The target was a DUF5085 domain-containing protein from the Terrabacteria group.

Target sequence: MKYVVAQGVTNENIFEARNVIKKRKTFHVSQMRNELDAFMTAIYEAGGHPAGPIVYSLNNVPYEGNMDIEFFLPLEEEFLEVKGMKFSSYFEINNIIMVTLNHDYEELTKEAYARLLWTLEKNNREQQTPFYHILQTEGTGQVTVLLGYAY

Starting minibinder sequence: KNYEFENEELIEIMEEIENDEDEEMSDEEYEELLEKAAEKFHEEVDELLEKVENGEEDEDEAIEKIADLQLIFAAFVQGLFIRRYIVRLRRARQ

Here is the predicted structure of the unmutated complex.
Amino acid sequence: MKYVVAQGVTNENIFEARNVIKKRKTFHVSQMRNELDAFMTAIYEAGGHPAGPIVYSLNNVPYEGNMDIEFFLPLEEEFLEVKGMKFSSYFEINNIIMVTLNHDYEELTKEAYARLLWTLEKNNREQQTPFYHILQTEGTGQVTVLLGYAY
Amino acid sequence: KNYEFENEELIEIMEEIENDEDEEMSDEEYEELLEKAAEKFHEEVDELLEKVENGEEDEDEAIEKIADLQLIFAAFVQGLFIRRYIVRLRRARQ
Repeated sequence: MKYVVAQGVTNENIFEARNVIKKRKTFHVSQMRNELDAFMTAIYEAGGHPAGPIVYSLNNVPYEGNMDIEFFLPLEEEFLEVKGMKFSSYFEINNIIMVTLNHDYEELTKEAYARLLWTLEKNNREQQTPFYHILQTEGTGQVTVLLGYAY
Repeated sequence: KNYEFENEELIEIMEEIENDEDEEMSDEEYEELLEKAAEKFHEEVDELLEKVENGEEDEDEAIEKIADLQLIFAAFVQGLFIRRYIVRLRRARQ
């Protein structure tokens, strides 16, 4: 049986980052900006320096408007202690599919979710991770939506 | 499973979103769009549940439709936040 991907979906062996500071929190959808700003501000005040893009995962289906979000930021520092956050020297997701978009973010995020899920179903793969969103700060402002799967 | 994620009311909200992606959305506009999306999402869910109660919709089919609506809503919320974040970064560099 031939492996089939939806339009725009790519397959990679791994997503990885080093020296990642993380914070997981549940909050109302209206607070997303405030919570991201708080995450970044606390890291900067503690002396942290970003070494890569902000990543976040959506860990629930927000039926009642509350989101279970985990924020991730790769740092230049090999360790940083920030109250309420966890530090990991290494982070990885194996067997990923992803979609990259750089415009029409509202519509194309919906399309990305649909295409990723279609690709899993078409290939009899099981979603192993939540949806991750990589927010590229350089260039034209690309966003990569990805997830990890299992056979 | 329906992977086209079609919902006319949420599509209408996306069409109300400013057609110039490079313009920064105010906090008030962002919160208003989120509220409209949440209201439409809950209205759609309530209508499906009412149809099930009245015998007009099969319960298992309604569960599937609600799951699709949840994914559409989740994706819209993420996309709207992502737009604001990216636009702010572009403006900060200019």

All structures and outcomes described here were computed predictions, and none was tested by experiment.

The first candidate carried tyrosine in place of Phe41, phenylalanine in place of His42 and methionine in place of Gln78, which together seemed to hurt predicted binding. In the binder's second helix, both new rings stayed against target Tyr63, and Phe42 also reached target Glu64. In the third helix, Met78 gave up the glutamine's hydrogen bond to target Tyr56 but still lay against that residue and Leu58, and added Met67. No mutation could be singled out, and the starting design was kept.

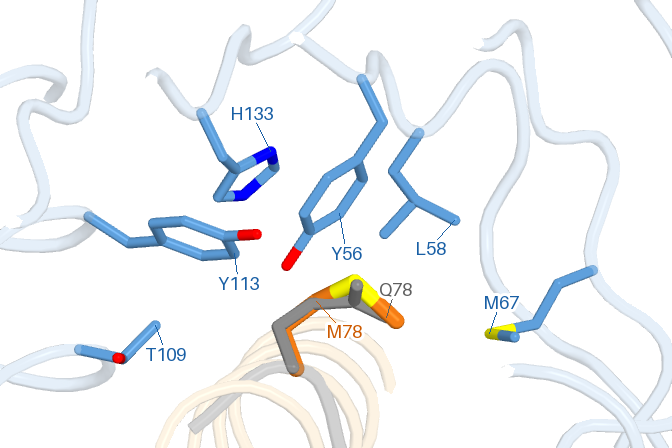
Methionine in place of Gln78 near target Tyr56, Leu58 and Met67, with the old side chain gray, the new one orange and target residues blue. Only one of the repeated predictions is pictured each time, with dashes for its possible hydrogen bonds; some don't hold up in repeat predictions, and the text doesn't count them.

The next candidate put methionine in place of Gln78, phenylalanine in place of Tyr85 and alanine in place of Leu89. The predicted outcome was an improvement in binding. Met78 again traded a hydrogen bond for nonpolar contact, here with target Tyr56 and Met67. Phe85 kept the tyrosine's contacts with target Leu36 and Leu135 and added Ile54 and Thr137, while the smaller Ala89 still met Thr137. Shedding polar groups may have suited this largely hydrophobic surface, although the credit could not be divided. All three mutations were carried forward.

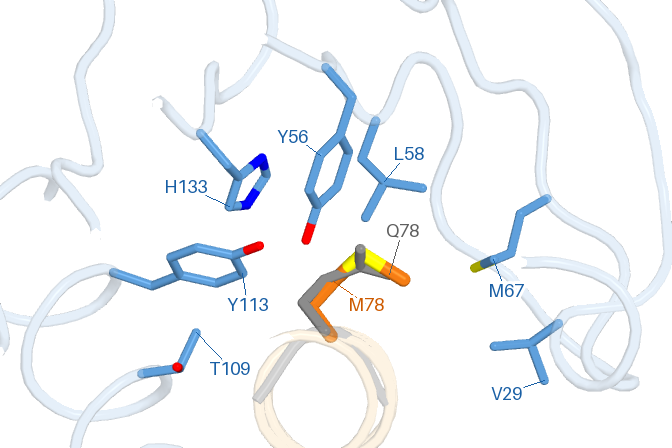
Methionine in place of Gln78, shown with target Tyr56, Leu58, Met67 and His133.

Introduced alone into the best design so far, phenylalanine in place of His42 impaired predicted binding. The histidine had rested against target Tyr63 and Glu64 and hydrogen-bonded to the Tyr63 backbone. Phenylalanine, whose ring cannot make that bond, only grazed Glu64. This target loop appeared to prefer a polar partner, and His42 stayed.

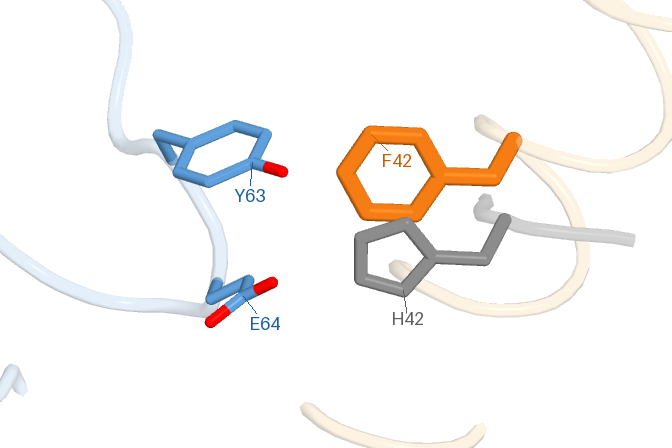
Phenylalanine in place of His42, beside target Tyr63 and Glu64.

Combining phenylalanine in place of Tyr30, alanine in place of Phe73 and methionine in place of Arg83 seemed to hurt predicted binding severely. The complex could not be modelled reliably, so only the old contacts offered clues. Tyr30 had hydrogen-bonded to the backbone of target Val29, Phe73 had covered target Pro62 and Gly65, and Arg83 had formed a salt bridge with target Glu106. Losing the hydroxyl, the ring or the charge could each have mattered. The candidate was dropped.

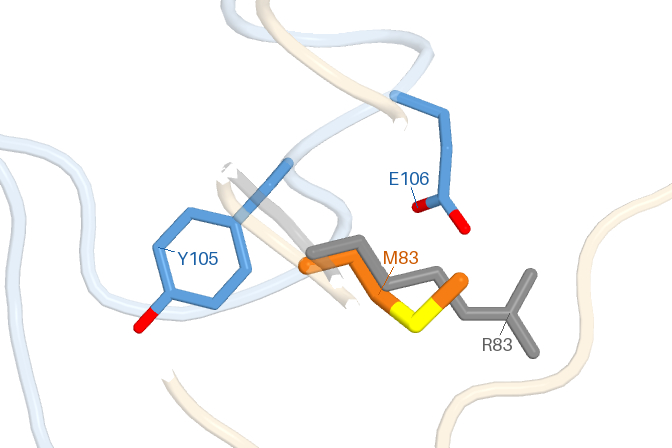
Methionine in place of Arg83, with target Tyr105 and Glu106.

A single mutation was then made in the third helix, histidine in place of Arg88. The result was a predicted gain in binding. The arginine had held its positive charge close to target Arg33. Histidine, mostly uncharged at neutral pH, stayed in contact with Arg33 and formed a hydrogen bond with it, so relief of charge repulsion was a likely explanation. Elsewhere, binder Ile86 reached target Gln142, and binder Phe73 left target Pro62. This became the best design so far.

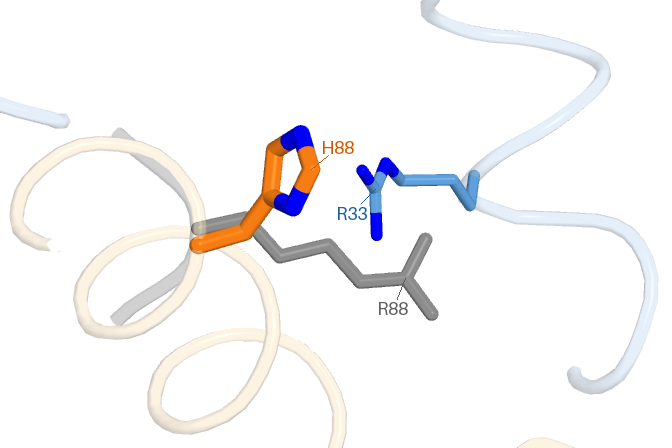
Histidine in place of Arg88, next to target Arg33.

Swapped into this updated design, phenylalanine in place of His42 weakened modelled binding. The hydrogen bond to the backbone of target Tyr63 disappeared again, and the new ring lay against target Glu64 instead. Binder Phe41 and Phe73 also lost their contacts with the same loop, suggesting that the histidine helped to position its neighbors. It was retained.

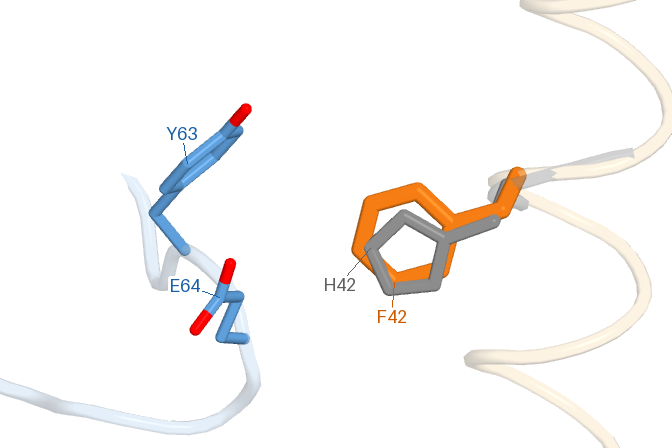
Phenylalanine in place of His42, with the loop residues Tyr63 and Glu64 of the target.

Alanine in place of Glu15, phenylalanine in place of Val45 and tyrosine in place of Phe81 together appeared to do great harm to predicted binding. No dependable arrangement of the two proteins emerged. Removing Glu15, in the first helix, should have eased repulsion from target Glu107. However, Val45 had sat against target Tyr63, and Phe81 against target Met32 and Tyr56, where a bulky ring or an added hydroxyl, respectively, may have fitted poorly. None of the mutations was kept.

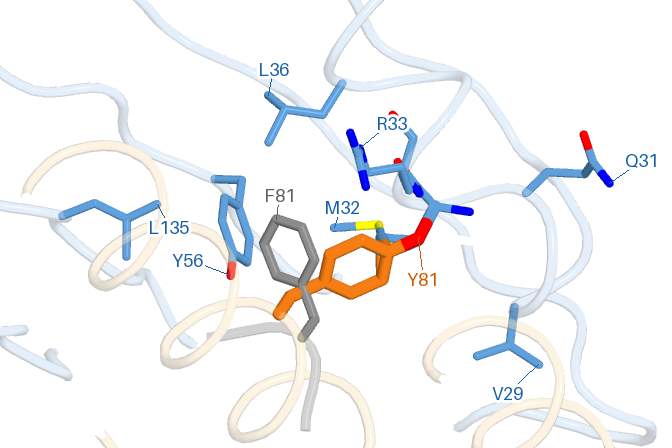
Tyrosine in place of Phe81, among target Met32, Arg33, Leu36 and Tyr56.

Another candidate paired tyrosine in place of Phe41 with phenylalanine in place of His42. The expected outcome for binding was a decline. Tyr41 made no lasting target contact, whereas Phe41 had touched target Tyr63. Phe42 lay against target Tyr63 and Glu64 but lacked the backbone hydrogen bond, so nonpolar contact there seemed an inadequate substitute. The pair was discarded.

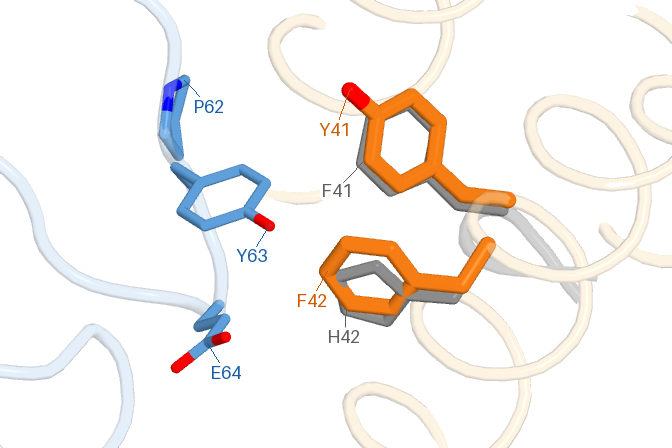
Tyrosine in place of Phe41 and phenylalanine in place of His42, near target Pro62, Tyr63 and Glu64.

Placed in the best design so far, tryptophan in place of Tyr3 and alanine in place of Leu71 sharply impaired predicted binding. Tyr3, in the binder's N-terminal loop, had lain along target Leu117, Trp118 and Glu121, while the tryptophan met Ala114 instead. In the third helix, Leu71 had rested on target Tyr113, which the short alanine scarcely reached. Either mutation could have loosened the hold on this target helix, and neither was adopted.

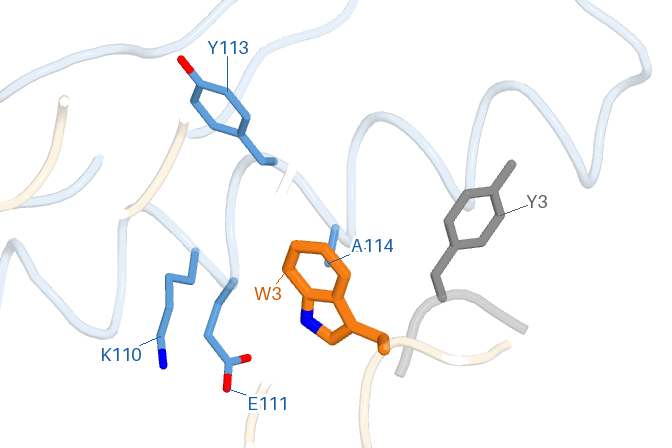
Tryptophan in place of Tyr3 near target Lys110, Tyr113 and Ala114, with the old binder laid onto the new pose.

Aspartate in place of Glu31, methionine in place of Phe73 and valine in place of Phe81 seemed to hurt computed binding greatly. Asp31, like the glutamate, only brushed target Ser30. Met73 lost the ring's contact with target Gly65 and lightly touched Pro62, while Val81 kept target Met32 but no longer reached Tyr56. Removing two aromatic rings plausibly left the interface underfilled, though neither loss was isolated. The candidate was set aside.

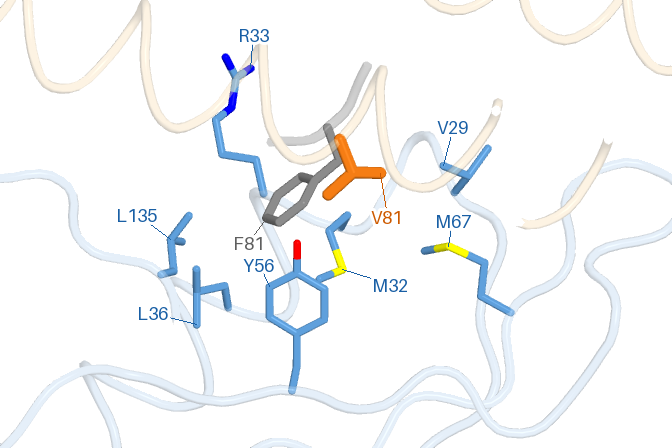
Valine in place of Phe81, with target Met32, Leu36 and Tyr56.

A charge was reversed in the second helix, with glutamate in place of Lys36. Predicted binding declined. Neither side chain held a persistent contact with the target, and the small shifts elsewhere did not explain the result. Lys36 was kept.

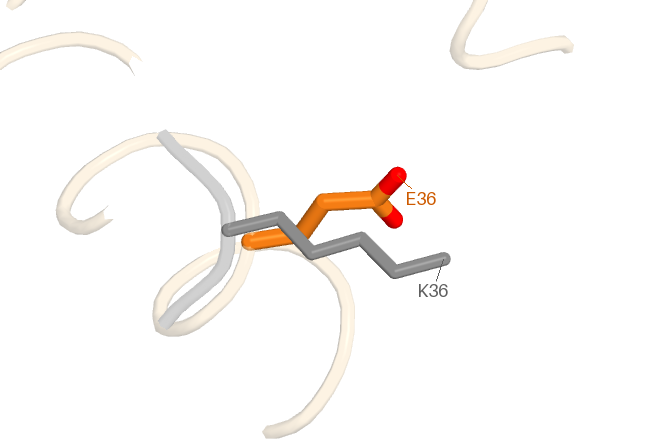
Glutamate in place of Lys36, with no target residue close enough to be drawn.

Added to the best design so far, glutamine in place of Ala75, leucine in place of Phe76 and asparagine in place of Arg93 badly impaired predicted binding. The binder's placement became too uncertain to interpret. Ala75 had nestled among target Thr109, Lys110 and Tyr113, probably leaving little room for glutamine. Phe76 had contacted target Glu106, and Arg93 had hydrogen-bonded to the backbone of target Thr137 and Gly139, which a shorter side chain might not reach. All three mutations were rejected.

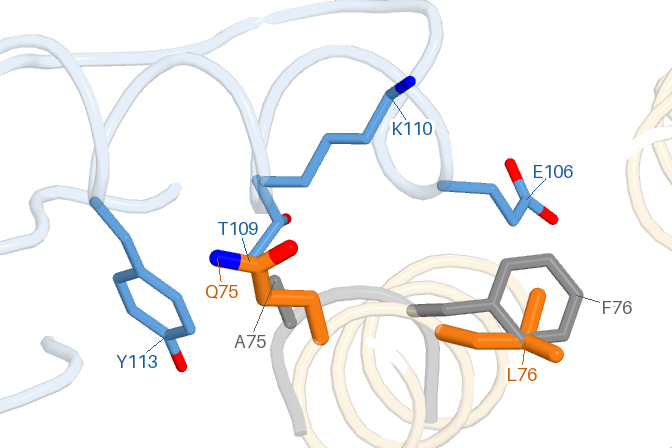
Glutamine in place of Ala75 and leucine in place of Phe76, beside target Glu106, Thr109, Lys110 and Tyr113.

Tryptophan in place of Lys1 and methionine in place of Ile82 seemed to make little difference to predicted binding. Trp1 settled on target Ala114, where the lysine had only skimmed target Glu121. Met82 kept the isoleucine's contacts with target Tyr105, Leu135 and Val143 and extended to Tyr56, Thr109 and His133. Binder Tyr3, Phe5 and Ile86 each gave up a contact, perhaps offsetting these gains. The best design so far was unchanged.

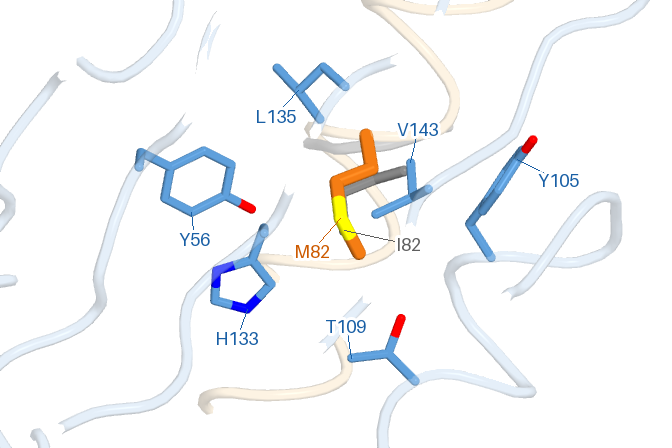
Methionine in place of Ile82, surrounded by target Tyr56, Tyr105, Thr109, His133, Leu135 and Val143.

The third helix next received proline in place of Leu71 and alanine in place of Val77. The outcome was a steep decline in predicted binding, with no trustworthy model of the complex. Leu71 had contacted target Tyr113, and Val77 target Val29. Both mutations removed hydrophobic bulk, and proline, lacking a backbone amide hydrogen, may also have distorted the helix. Neither was kept.

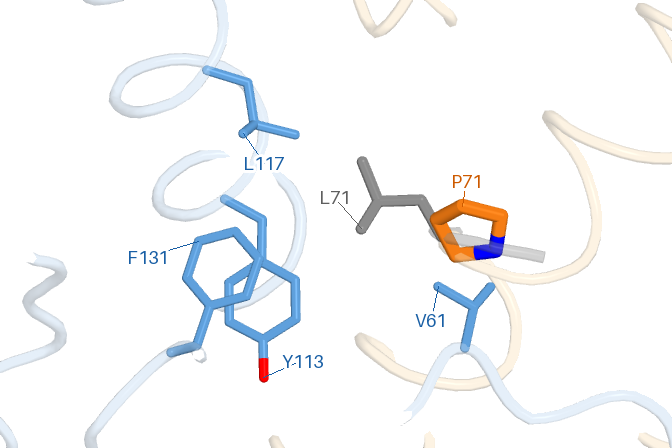
Proline in place of Leu71, near target Val61, Tyr113, Leu117 and Phe131.

On its own in the best design so far, isoleucine in place of Leu71 reduced predicted binding. It preserved the contact with target Tyr113 and added Leu117, so lost contact at this position was not the explanation. Isoleucine branches closer to the backbone and is somewhat less favorable in helices, which may have made it a poorer fit. Leu71 remained.

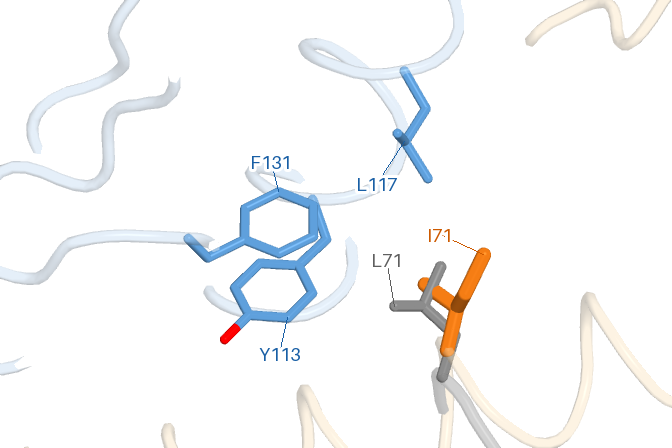
Isoleucine in place of Leu71, with target Tyr113, Leu117 and Phe131.

Valine in place of Tyr30 appeared to hurt predicted binding substantially. From the second helix, the tyrosine had hydrogen-bonded to the backbone of target Val29 and leaned on Ser30. Valine hardly reached either, and binder Leu34 also lost contact with Ser30. The tyrosine's length and hydroxyl probably both helped, consistent with the earlier candidate that contained Phe30. The mutation was not carried forward.

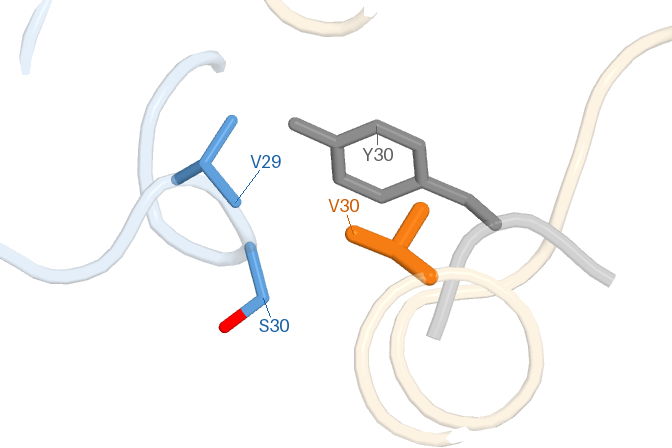
Valine in place of Tyr30, opposite target Val29 and Ser30.

Two mutations were made together, isoleucine in place of Leu71 and isoleucine in place of Met78. The modelled outcome was a large drop in binding. Ile71 still met target Tyr113, and Ile78 added target Met32 and His133 to the methionine's Tyr56 and Met67. Because Ile71 alone had cost less, Ile78 probably contributed, perhaps because its stiffer, branched shape fitted less well despite the wider contact. Both were discarded.

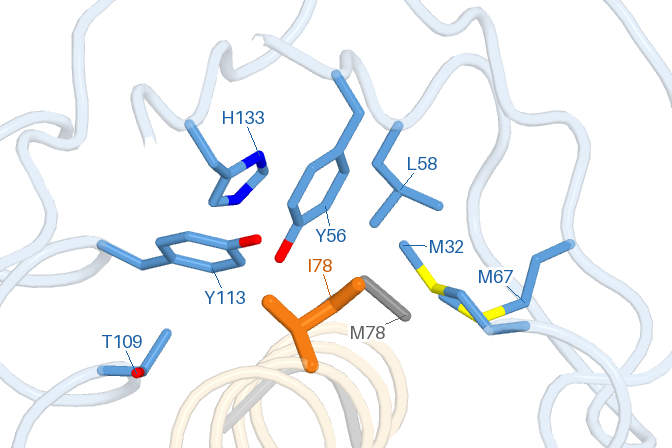
Isoleucine in place of Met78, among target Met32, Tyr56, Met67 and His133.

Swapped into the best design so far, glycine in place of Glu23 and valine in place of Glu59 boosted predicted binding. Neither position, the former in a loop and the latter in the third helix, made sustained target contact before or after. Elsewhere, binder Glu31 gained contact with target Ser30 and a hydrogen bond to Asn34, and binder Glu35 reached target His28. Binder Tyr30 lost its hydrogen bond, and Tyr3 and Phe5 lost contacts. The benefit was presumably indirect, perhaps through loop flexibility or reduced negative charge. Both mutations were kept.

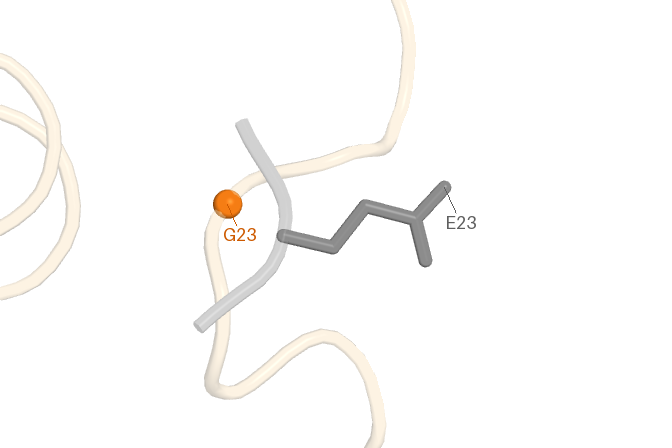
Glycine in place of Glu23, with the old binder laid onto the new pose and no target residue near enough to be drawn.

This candidate was the best overall, with a confidently modelled interface and far better predicted binding than the starting design. It carried Gly23, Val59, Met78, Phe85, His88 and Ala89.

Final sequence: KNYEFENEELIEIMEEIENDEDGEMSDEEYEELLEKAAEKFHEEVDELLEKVENGEEDVDEAIEKIADLQLIFAAFVMGLFIRRFIVHARRARQ

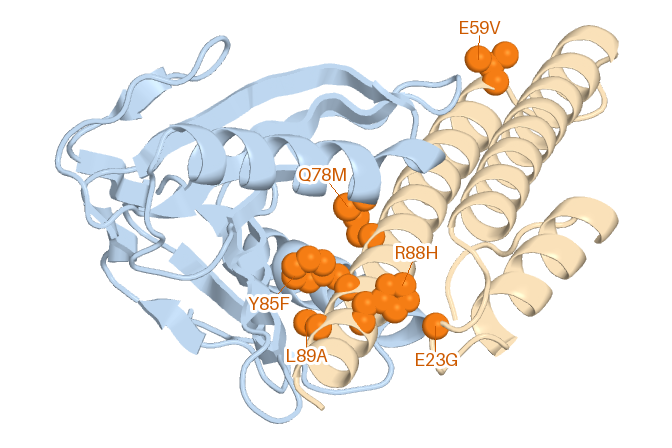
The whole final complex, with the target pale blue, the binder pale orange and the side chains that differ from the start as orange spheres.

Overall, the predictions favored a hydrophobic face on the binder's third helix. It comprised leucine at 71 against target Tyr113, a small residue at 75, and flexible methionine at 78 against target Tyr56 and Met67. Phenylalanines at 81 and 85 and isoleucine or methionine at 82 covered the surface around target Met32, Leu36, Tyr105 and Leu135. Several of these preferences rested on combined mutations and remained tentative.

Around that face, the predictions favored polar partners. These were histidine at 42 beside target Tyr63, Arg83 paired with target Glu106, and Arg90 and Arg93 bonded to the backbone of the target loop from Thr137 to Thr140. Histidine was preferred to arginine at 88, near target Arg33, and tyrosine to valine at 30, although neither of their hydrogen bonds persisted in the final model. The predictions argued against phenylalanine at 42, positive charge facing target Arg33, and branching near the backbone at 71 or 78. Candidates that replaced Phe73 or Phe81, enlarged Ala75 or put proline in the third helix also fared poorly, and additional contacts alone did not reliably improve predicted binding.